Mutating an antibody against a bacterial FCP1 homology domain

The surface covered by this antibody Fv was a stretch of helix and its neighbouring loops on a bacterial FCP1 homology domain-containing protein, where acidic side chains lay among polar and hydrophobic ones. Every structure and binding outcome described here was computed, and none was measured.

Target sequence: MKNREWHKEKIVSIDFDGVLSQYNGWEGEDITGKPIIGAKDFILRLIESGYKPVVFTTRNPELISSWLNEFGFPDIEVTNTKYPSLVYIDDRCVKFDGDFSKLDSDLKDYDVYWRKKDNRIFDSLKDSKK

Starting antibody: VH: QVQLVQSGAEVKKPGSSVKVSCKASGYNFGFYYIHWVRQAPGQGLEWMGWILPLNDKPQYNEKFKGRVTITADKSTSTAYMELSSLRSEDTAVYYCARNRKQRFYWGQGTTVTVSS VL: DIQMTQSPSSLSASVGDRVTITCKASQNIGLYVAWYQQKPGKAPKSLISSFGTLLSGVPSRFSGSGSGTDFTLTISSLQPEDFATYFCQQRYEPPRTFGQGTKVEIK

Predicted structure:
């Protein structure tokens, strides 16, 4: 991990739950979904295009490596550590473009797809100092 | 070293049950599926089912539904397959196996002979 | 369930021959096929993983190819130790199903 030349590895960090595995909200550490349709082929296309996919997850990396193997994914690195990456692919993110007022709005309107009632997570943020 | 050591050969009468054990060592037992596969004499391989020991959730081949029970004991790192209502066509070698980095690691096999 | 159909069921070949074994899936399974070798009285041995990847310790004369529904195991120059039964297995979804096997016999 030390001396690793991150910028040369062309890392694409990919979340597990909701990107590779079907996700309907947290059901416990030992409960994972089935592969999302197209996920295996997408990972293969990344590798064939010269990128290094890395699974960035809160789950146990050995368990997830075992899952990836059993469901036919290529042998790819799994980590709990955020690696320097070209991009981060996650089903729960807000893209920041330098505008905090837009970010406030994006957070206020953010819906999570697995909640069946009131998909919003955030109440209105308190107005900053005036 | 990764090892899967199975219980010894069994001779059973029709209508009875057999329970085969598979003791695992050399890896984190809870995190890897244990597969059960059988092979009748002169025949191909037949997947019976699997279990992930961590969550204790088996899945079975429909062909064996109602007759096969797969369990795992995390405290002893041992998986079990029980097949009930035995018939002569259940005569086979029964294997446990685990898959890591797309390589299957097999137990030595347990011969079960069903005869009257 | 996904059915895997191998052909031929058996073949006779001489040392040095090129051997080709095919496996057909009942539905599109992409690249998700594995190949095994089994000798009498022994557990199967993994040869080729999904995506045609040759496993470590397996001789380079073995190769796997194909996608979708049609898959091929090739032995480029048959050796005496290669006389065995070969199986394909789909790894696309449970239940994990195997082909019925191809027995490679000495001519």

The prefixes H: and L: mark the antibody's heavy and light chains, each numbered sequentially, and unprefixed residues belong to the target. In the starting model, the heavy chain lay along the helix from E62 to E70, its CDR-H3 reaching D75, while the light chain covered K40 and the loop around G72. Each candidate was made from the best design so far, the baseline, and compared with it.

The first candidate combined H:F31M, L:Y32R, L:F51Y and L:Y92A, and its predicted binding outlook was strongly negative. All four original rings belonged to contact residues: H:F31 lay against N60, E62 and L63, L:Y32 against K40 and G72, and L:F51 against L44 and G72 to P74, while the L:Y92 backbone hydrogen-bonded to K40. The candidate could not be placed reliably on the target, so no single mutation could be blamed.

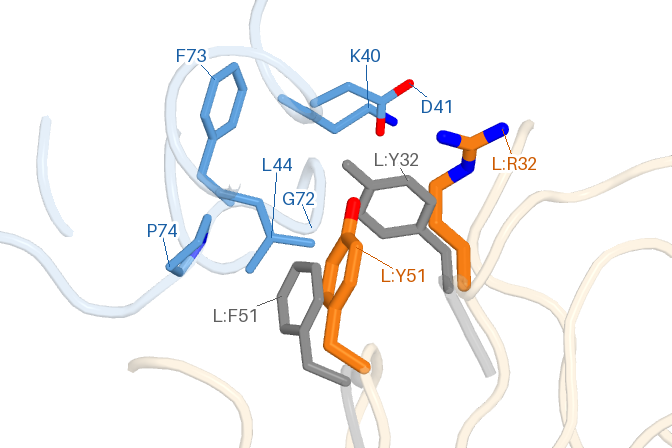
L:F51Y and L:Y32R overlaid on the earlier pose near K40, L44 and G72 to P74, with old side chains gray, new ones orange and target residues blue. Only one of the repeated predictions is pictured each time, with dashes for its possible hydrogen bonds; the text counts only contacts that most of the models share.

H:N99H with L:Y92Q was flagged as probably looser than the baseline. In CDR-H3, the histidine hydrogen-bonded to N69 and E70 but lacked the asparagine's backbone bond to N69. In CDR-L3, the glutamine only grazed K40, losing another backbone bond. Those losses may have outweighed the new bond to E70.

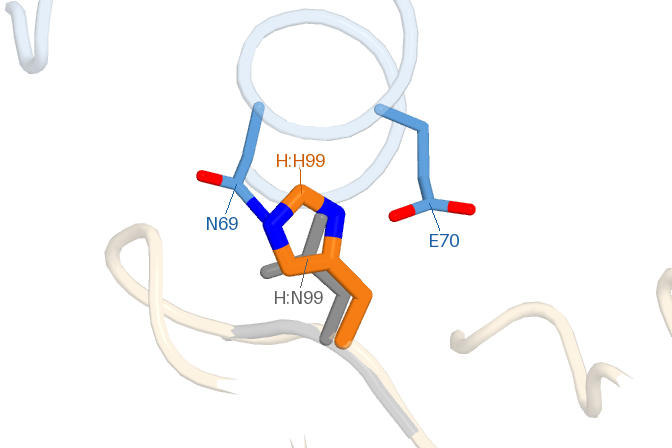
H:N99H beside N69 and E70.

Modeling suggested that, upon H:L52W and L:R91Y, the binder lost much of its affinity. The original residues had only brushed the target, H:L52 at L63 and L:R91 at F71 and G72. No dependable pose emerged, perhaps because light contact did not mean there was room for a large ring.

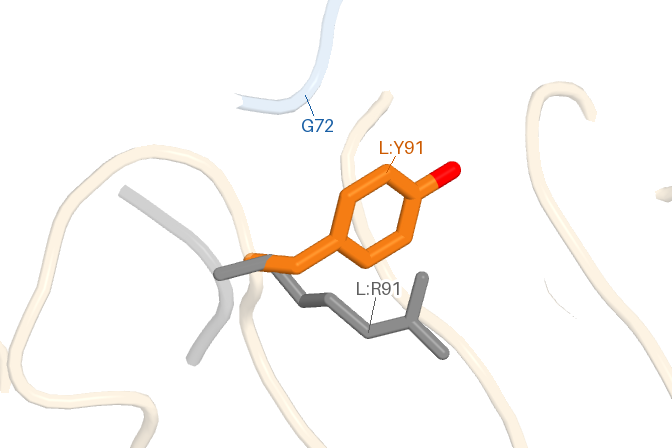
L:R91Y beside G72.

Carrying H:F31L and H:H35Y, the binder was predicted to be far weaker than the baseline. These CDR-H1 mutations replaced the ring lying on N60, E62 and L63 and the histidine that hydrogen-bonded to E70. The pose became uncertain, though a bulkier tyrosine could plausibly have disturbed the fit around E70.

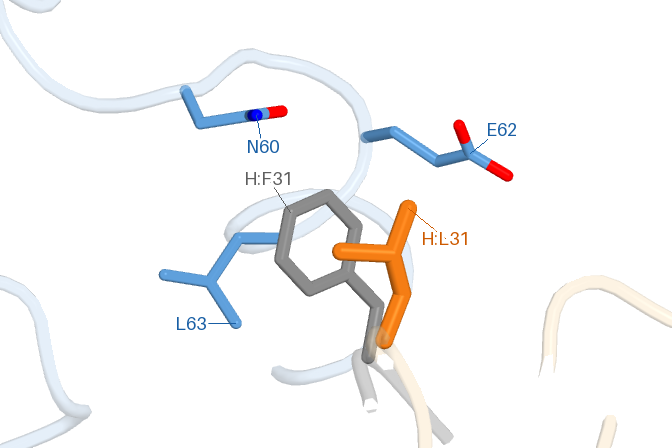
H:F31L beside N60, E62 and L63.

With H:N28T, H:Y33F, H:K101V and L:Y32F, the modelled interaction was much weaker than the baseline's. H:N28 had scarcely met E62, whereas H:Y33 had rested on E70 and L:Y32 on K40 and G72. H:K101 had formed a salt bridge with D75, which valine cannot do. That was one possible cause, but there was no trustworthy pose in which to check it.

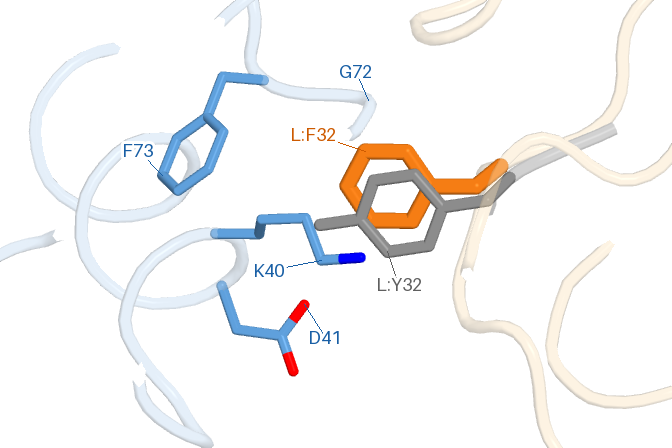
L:Y32F overlaid on the earlier pose near K40, D41, G72 and F73.

For H:N28I and H:F31Y, the computed outlook was strongly negative. One mutation put a hydrophobic group near acidic E62, and the other added a hydroxyl to the ring against N60, E62 and L63. No convincing pose was found, and the old contacts did not explain so large an effect.

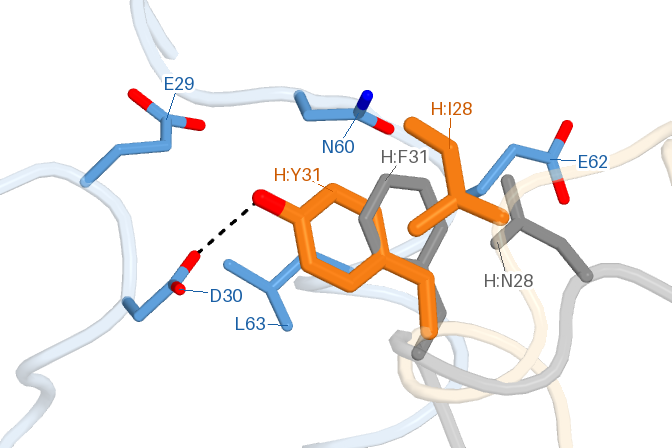
H:F31Y and H:N28I near D30, N60, E62 and L63.

The set H:N28K, H:W50H, L:F51E and L:Y92E was predicted to be about indistinguishable from the baseline. H:K28 formed a salt bridge with E62, and L:E92 formed one with K40. However, L:E51 gave up the phenylalanine's packing, and H:H50 only brushed E70. The pose shifted, moving H:F31 from N60 and L63 toward S65 and S66 and breaking the hydrogen bond from H:Y32 to E62. Gains and losses apparently cancelled, and the starting design remained the baseline.

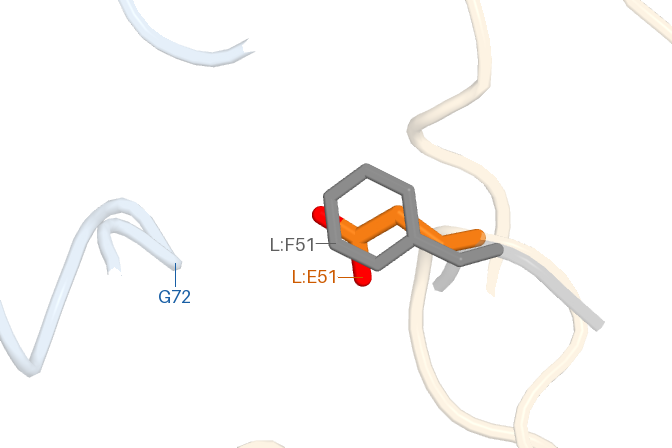
L:F51E near G72, with the old binder overlaid on the new pose.

Upon H:K101T and L:Y32P, modeling suggested a steep loss of affinity. Threonine could not reproduce the salt bridge to D75, while proline removed the ring against K40 and G72 and may have bent CDR-L1. The binder's placement was too uncertain to separate these effects.

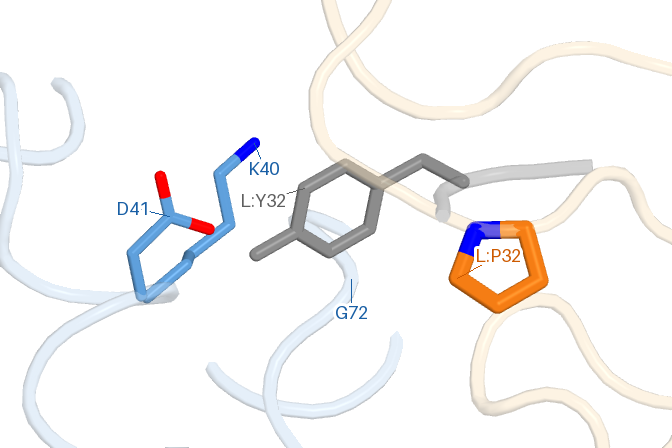
L:Y32P overlaid on the earlier pose near K40, D41 and G72.

Carrying L:G30D and L:R91K, the binder was predicted to be stronger than the baseline. The CDR-L1 glycine had made no lasting contact, but aspartate packed against I37 and hydrogen-bonded to the G38 backbone, as a carboxylate can with an exposed loop amide. L:K91, like the arginine, only skimmed the target. The pose also shifted: H:F31 left N60 and L63 and H:Y32 lost its bond to E62, while H:Y32 settled on N69, H:L52 on S66 and H:L54 on E62. The new loop contact was a plausible contributor, and both mutations entered the baseline.

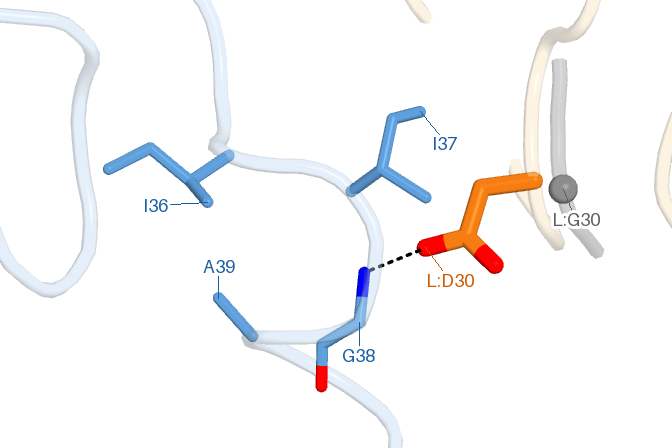
L:G30D beside I36, I37, G38 and A39, with the old binder overlaid on the new pose.

With H:F31K and H:K57I, the computed interaction was stronger than the baseline's. Position H:31 kept its backbone hydrogen bond to S66, and H:57 in CDR-H2 still packed on D30, so the contacts did not explain the gain. The phenylalanine had already lost its packing in the shifted pose, and lysine may have better suited the surroundings of acidic E62. Both mutations were carried forward.

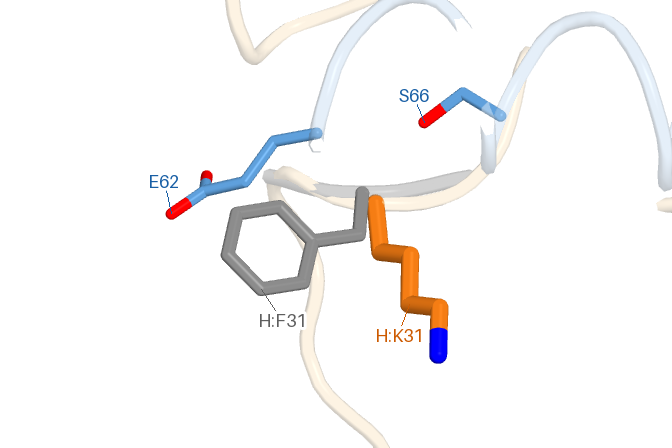
H:F31K near E62 and S66.

For H:K31R, H:L54I, H:K101D and L:D30S, the predicted outlook was negative. Arginine gained packing and a salt bridge at E62, but H:I54 lost L63, L:S30 lost the bond to G38, and H:D101 lost the salt bridge to D75, putting like charges near each other. One new charge pair seemed too little to offset those losses.

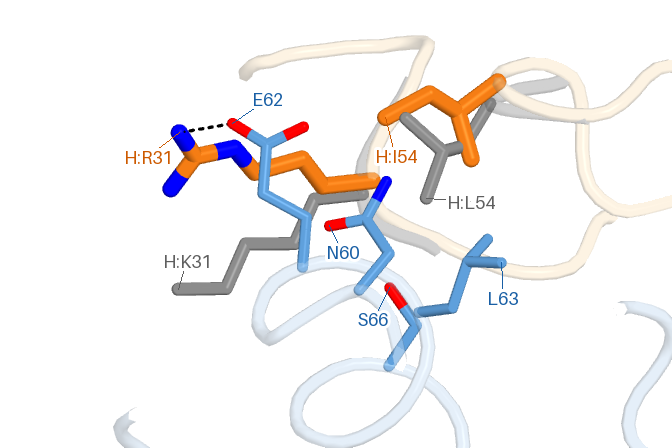
H:L54I and H:K31R near N60, E62, L63 and S66.

The combination H:Y33F, H:R100K, L:D30Y and L:R96Y was flagged as probably binding much like the baseline. H:F33 kept E70 but left S66, and H:K100 stayed marginal to N69. L:Y30 kept I37 without the G38 bond, L:Y96 gave up a salt bridge to E70, and L:Y32 lost its packing on P35, K40 and F71. New hydrogen bonds from H:N99 and H:Q102 to E70 may have compensated. The baseline was unchanged.

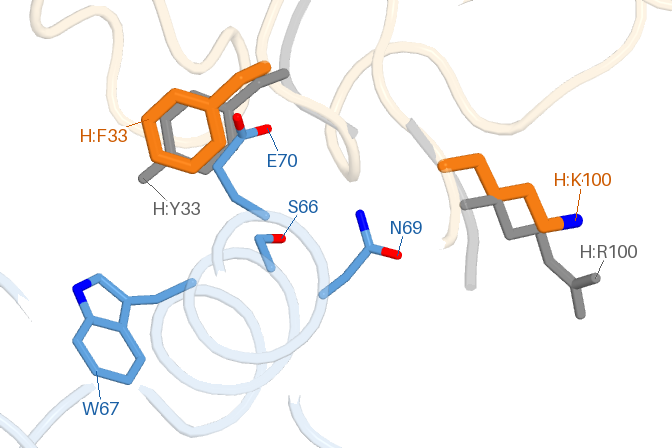
H:Y33F and H:R100K near S66, W67, N69 and E70.

Modeling suggested that, upon H:Y33F, H:R100D, L:L31D and L:F51A, the binder gained affinity. H:D100 hydrogen-bonded to N69, which arginine had only grazed. L:D31 replaced a leucine that scarcely touched D41 and formed a salt bridge with K40. H:F33 retained S66 and E70, while L:A51 surrendered the packing on K40 and L44. Nearby, H:N99 traded its backbone bond to N69 for a bond and packing at E70, L:N28 reached I37, and H:Q102 left G72. The new polar pairings plausibly outweighed the lost ring, and all four mutations joined the baseline.

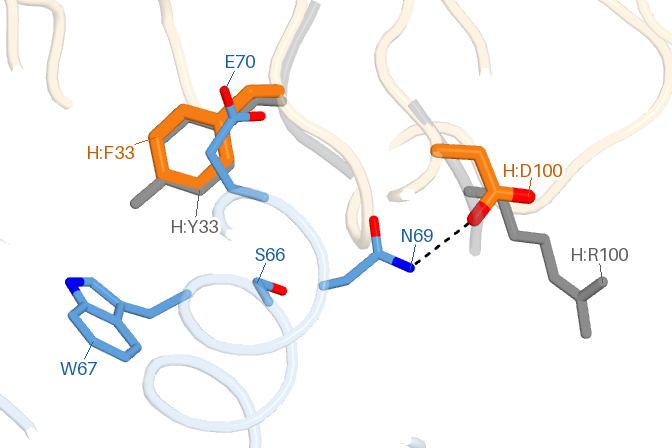
H:Y33F and H:R100D near S66, W67, N69 and E70.

Carrying H:F33L and L:Y92F, the binder was expected to be weaker than the baseline. Leucine kept E70 but no longer reached S66. L:Y92 by now lay on K34, P35 and I37, hydrogen-bonding to Q22 and the P35 backbone. Phenylalanine preserved that packing but lost both bonds, suggesting a role for the hydroxyl, although H:F33L could have shared the cost.

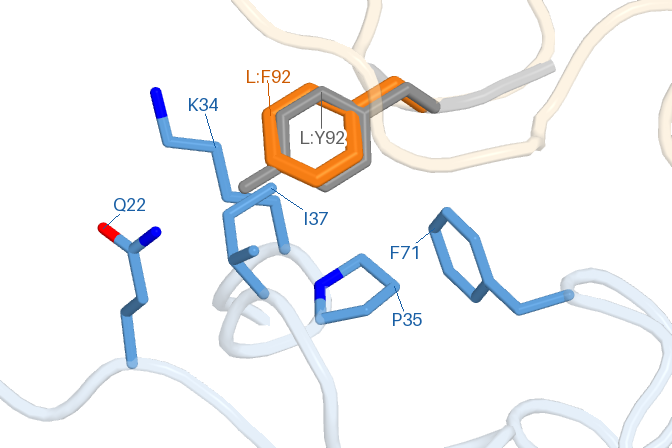
L:Y92F near Q22, K34, P35 and I37.

With H:L54K, H:K101L, L:N28Y and L:Y92D, the modelled interaction was far weaker than the baseline's. Salt bridges appeared from H:K54 to E62 and from L:D92 to K34, and L:Y28 stayed on I37. Yet H:K54 lost L63, H:L101 lost G72 and D75, and L:D92 lost the tyrosine's packing and hydrogen bonds. Matching charges seemed a poor substitute for side chains that already fitted.

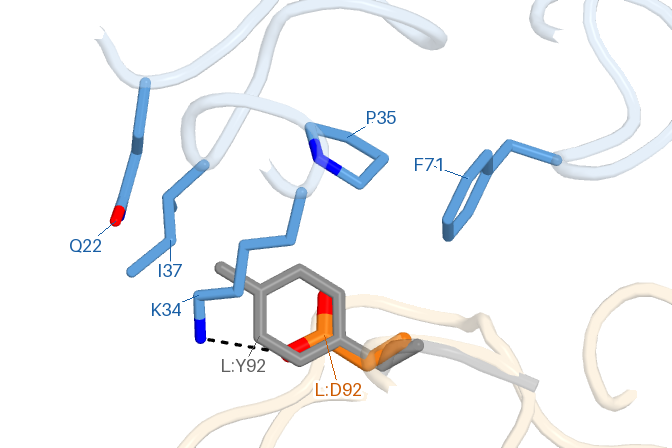
L:Y92D near Q22, K34, P35 and I37.

For H:G30K and H:Q102H, the predicted outlook was neutral. Neither original residue had a persistent contact. Lysine added a salt bridge to E62 and histidine brushed G72, while H:N99 regained its backbone bond to N69 and H:D100 lost its own bond there. An exposed salt bridge may be worth little against competing water, and neither mutation was kept.

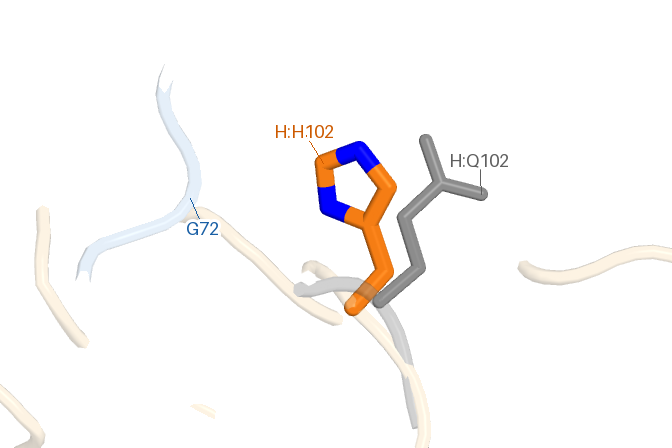
H:Q102H beside G72.

The best design overall therefore carried H:F31K, H:Y33F, H:K57I, H:R100D, L:G30D, L:L31D, L:F51A and L:R91K. It was predicted to bind far better than the starting antibody, with a confidently modelled interface.

Final antibody: VH: QVQLVQSGAEVKKPGSSVKVSCKASGYNFGKYFIHWVRQAPGQGLEWMGWILPLNDIPQYNEKFKGRVTITADKSTSTAYMELSSLRSEDTAVYYCARNDKQRFYWGQGTTVTVSS VL: DIQMTQSPSSLSASVGDRVTITCKASQNIDDYVAWYQQKPGKAPKSLISSAGTLLSGVPSRFSGSGSGTDFTLTISSLQPEDFATYFCQQKYEPPRTFGQGTKVEIK

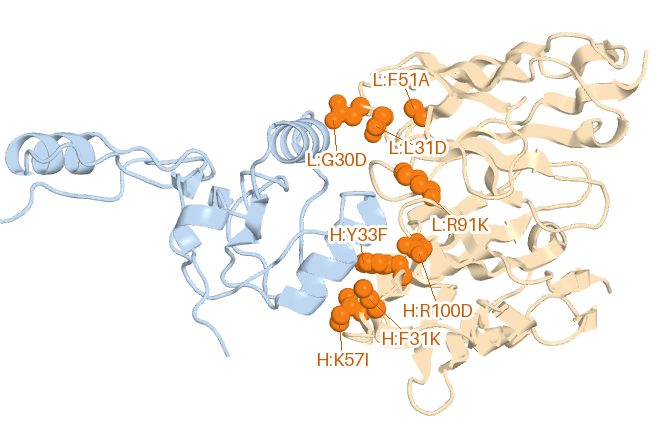
The whole final complex, with the target pale blue, the binder pale orange and side chains that differ from the start shown as orange spheres.

Mutations always came in groups, so the preferences of individual positions remained inferences. On the helix, the predictions favored surrounding E70 with polar partners (H:H35, H:N99 and L:R96) and aromatic rings (H:F33 and H:W50), although a candidate without L:R96 held level. They also favored leucine at H:54 against E62 and L63, aspartate at H:100 for N69, and lysine at H:101 for D75. On the light-chain side, they favored aspartates at L:30 and L:31 for the G38 backbone and K40, with tyrosine at L:32 for packing and at L:92 for both packing and hydrogen bonds. The ring at L:51 appeared dispensable.

The predictions argued against replacing H:K101 or L:Y32, since every candidate that did so fared worse, and against adding bulky rings at H:35, H:52 or L:91. Extra salt bridges to E62 never came with a net predicted gain. What the models favored was short polar side chains at previously underused positions, with the packing on L63, S66 and the P35 to I37 loop preserved.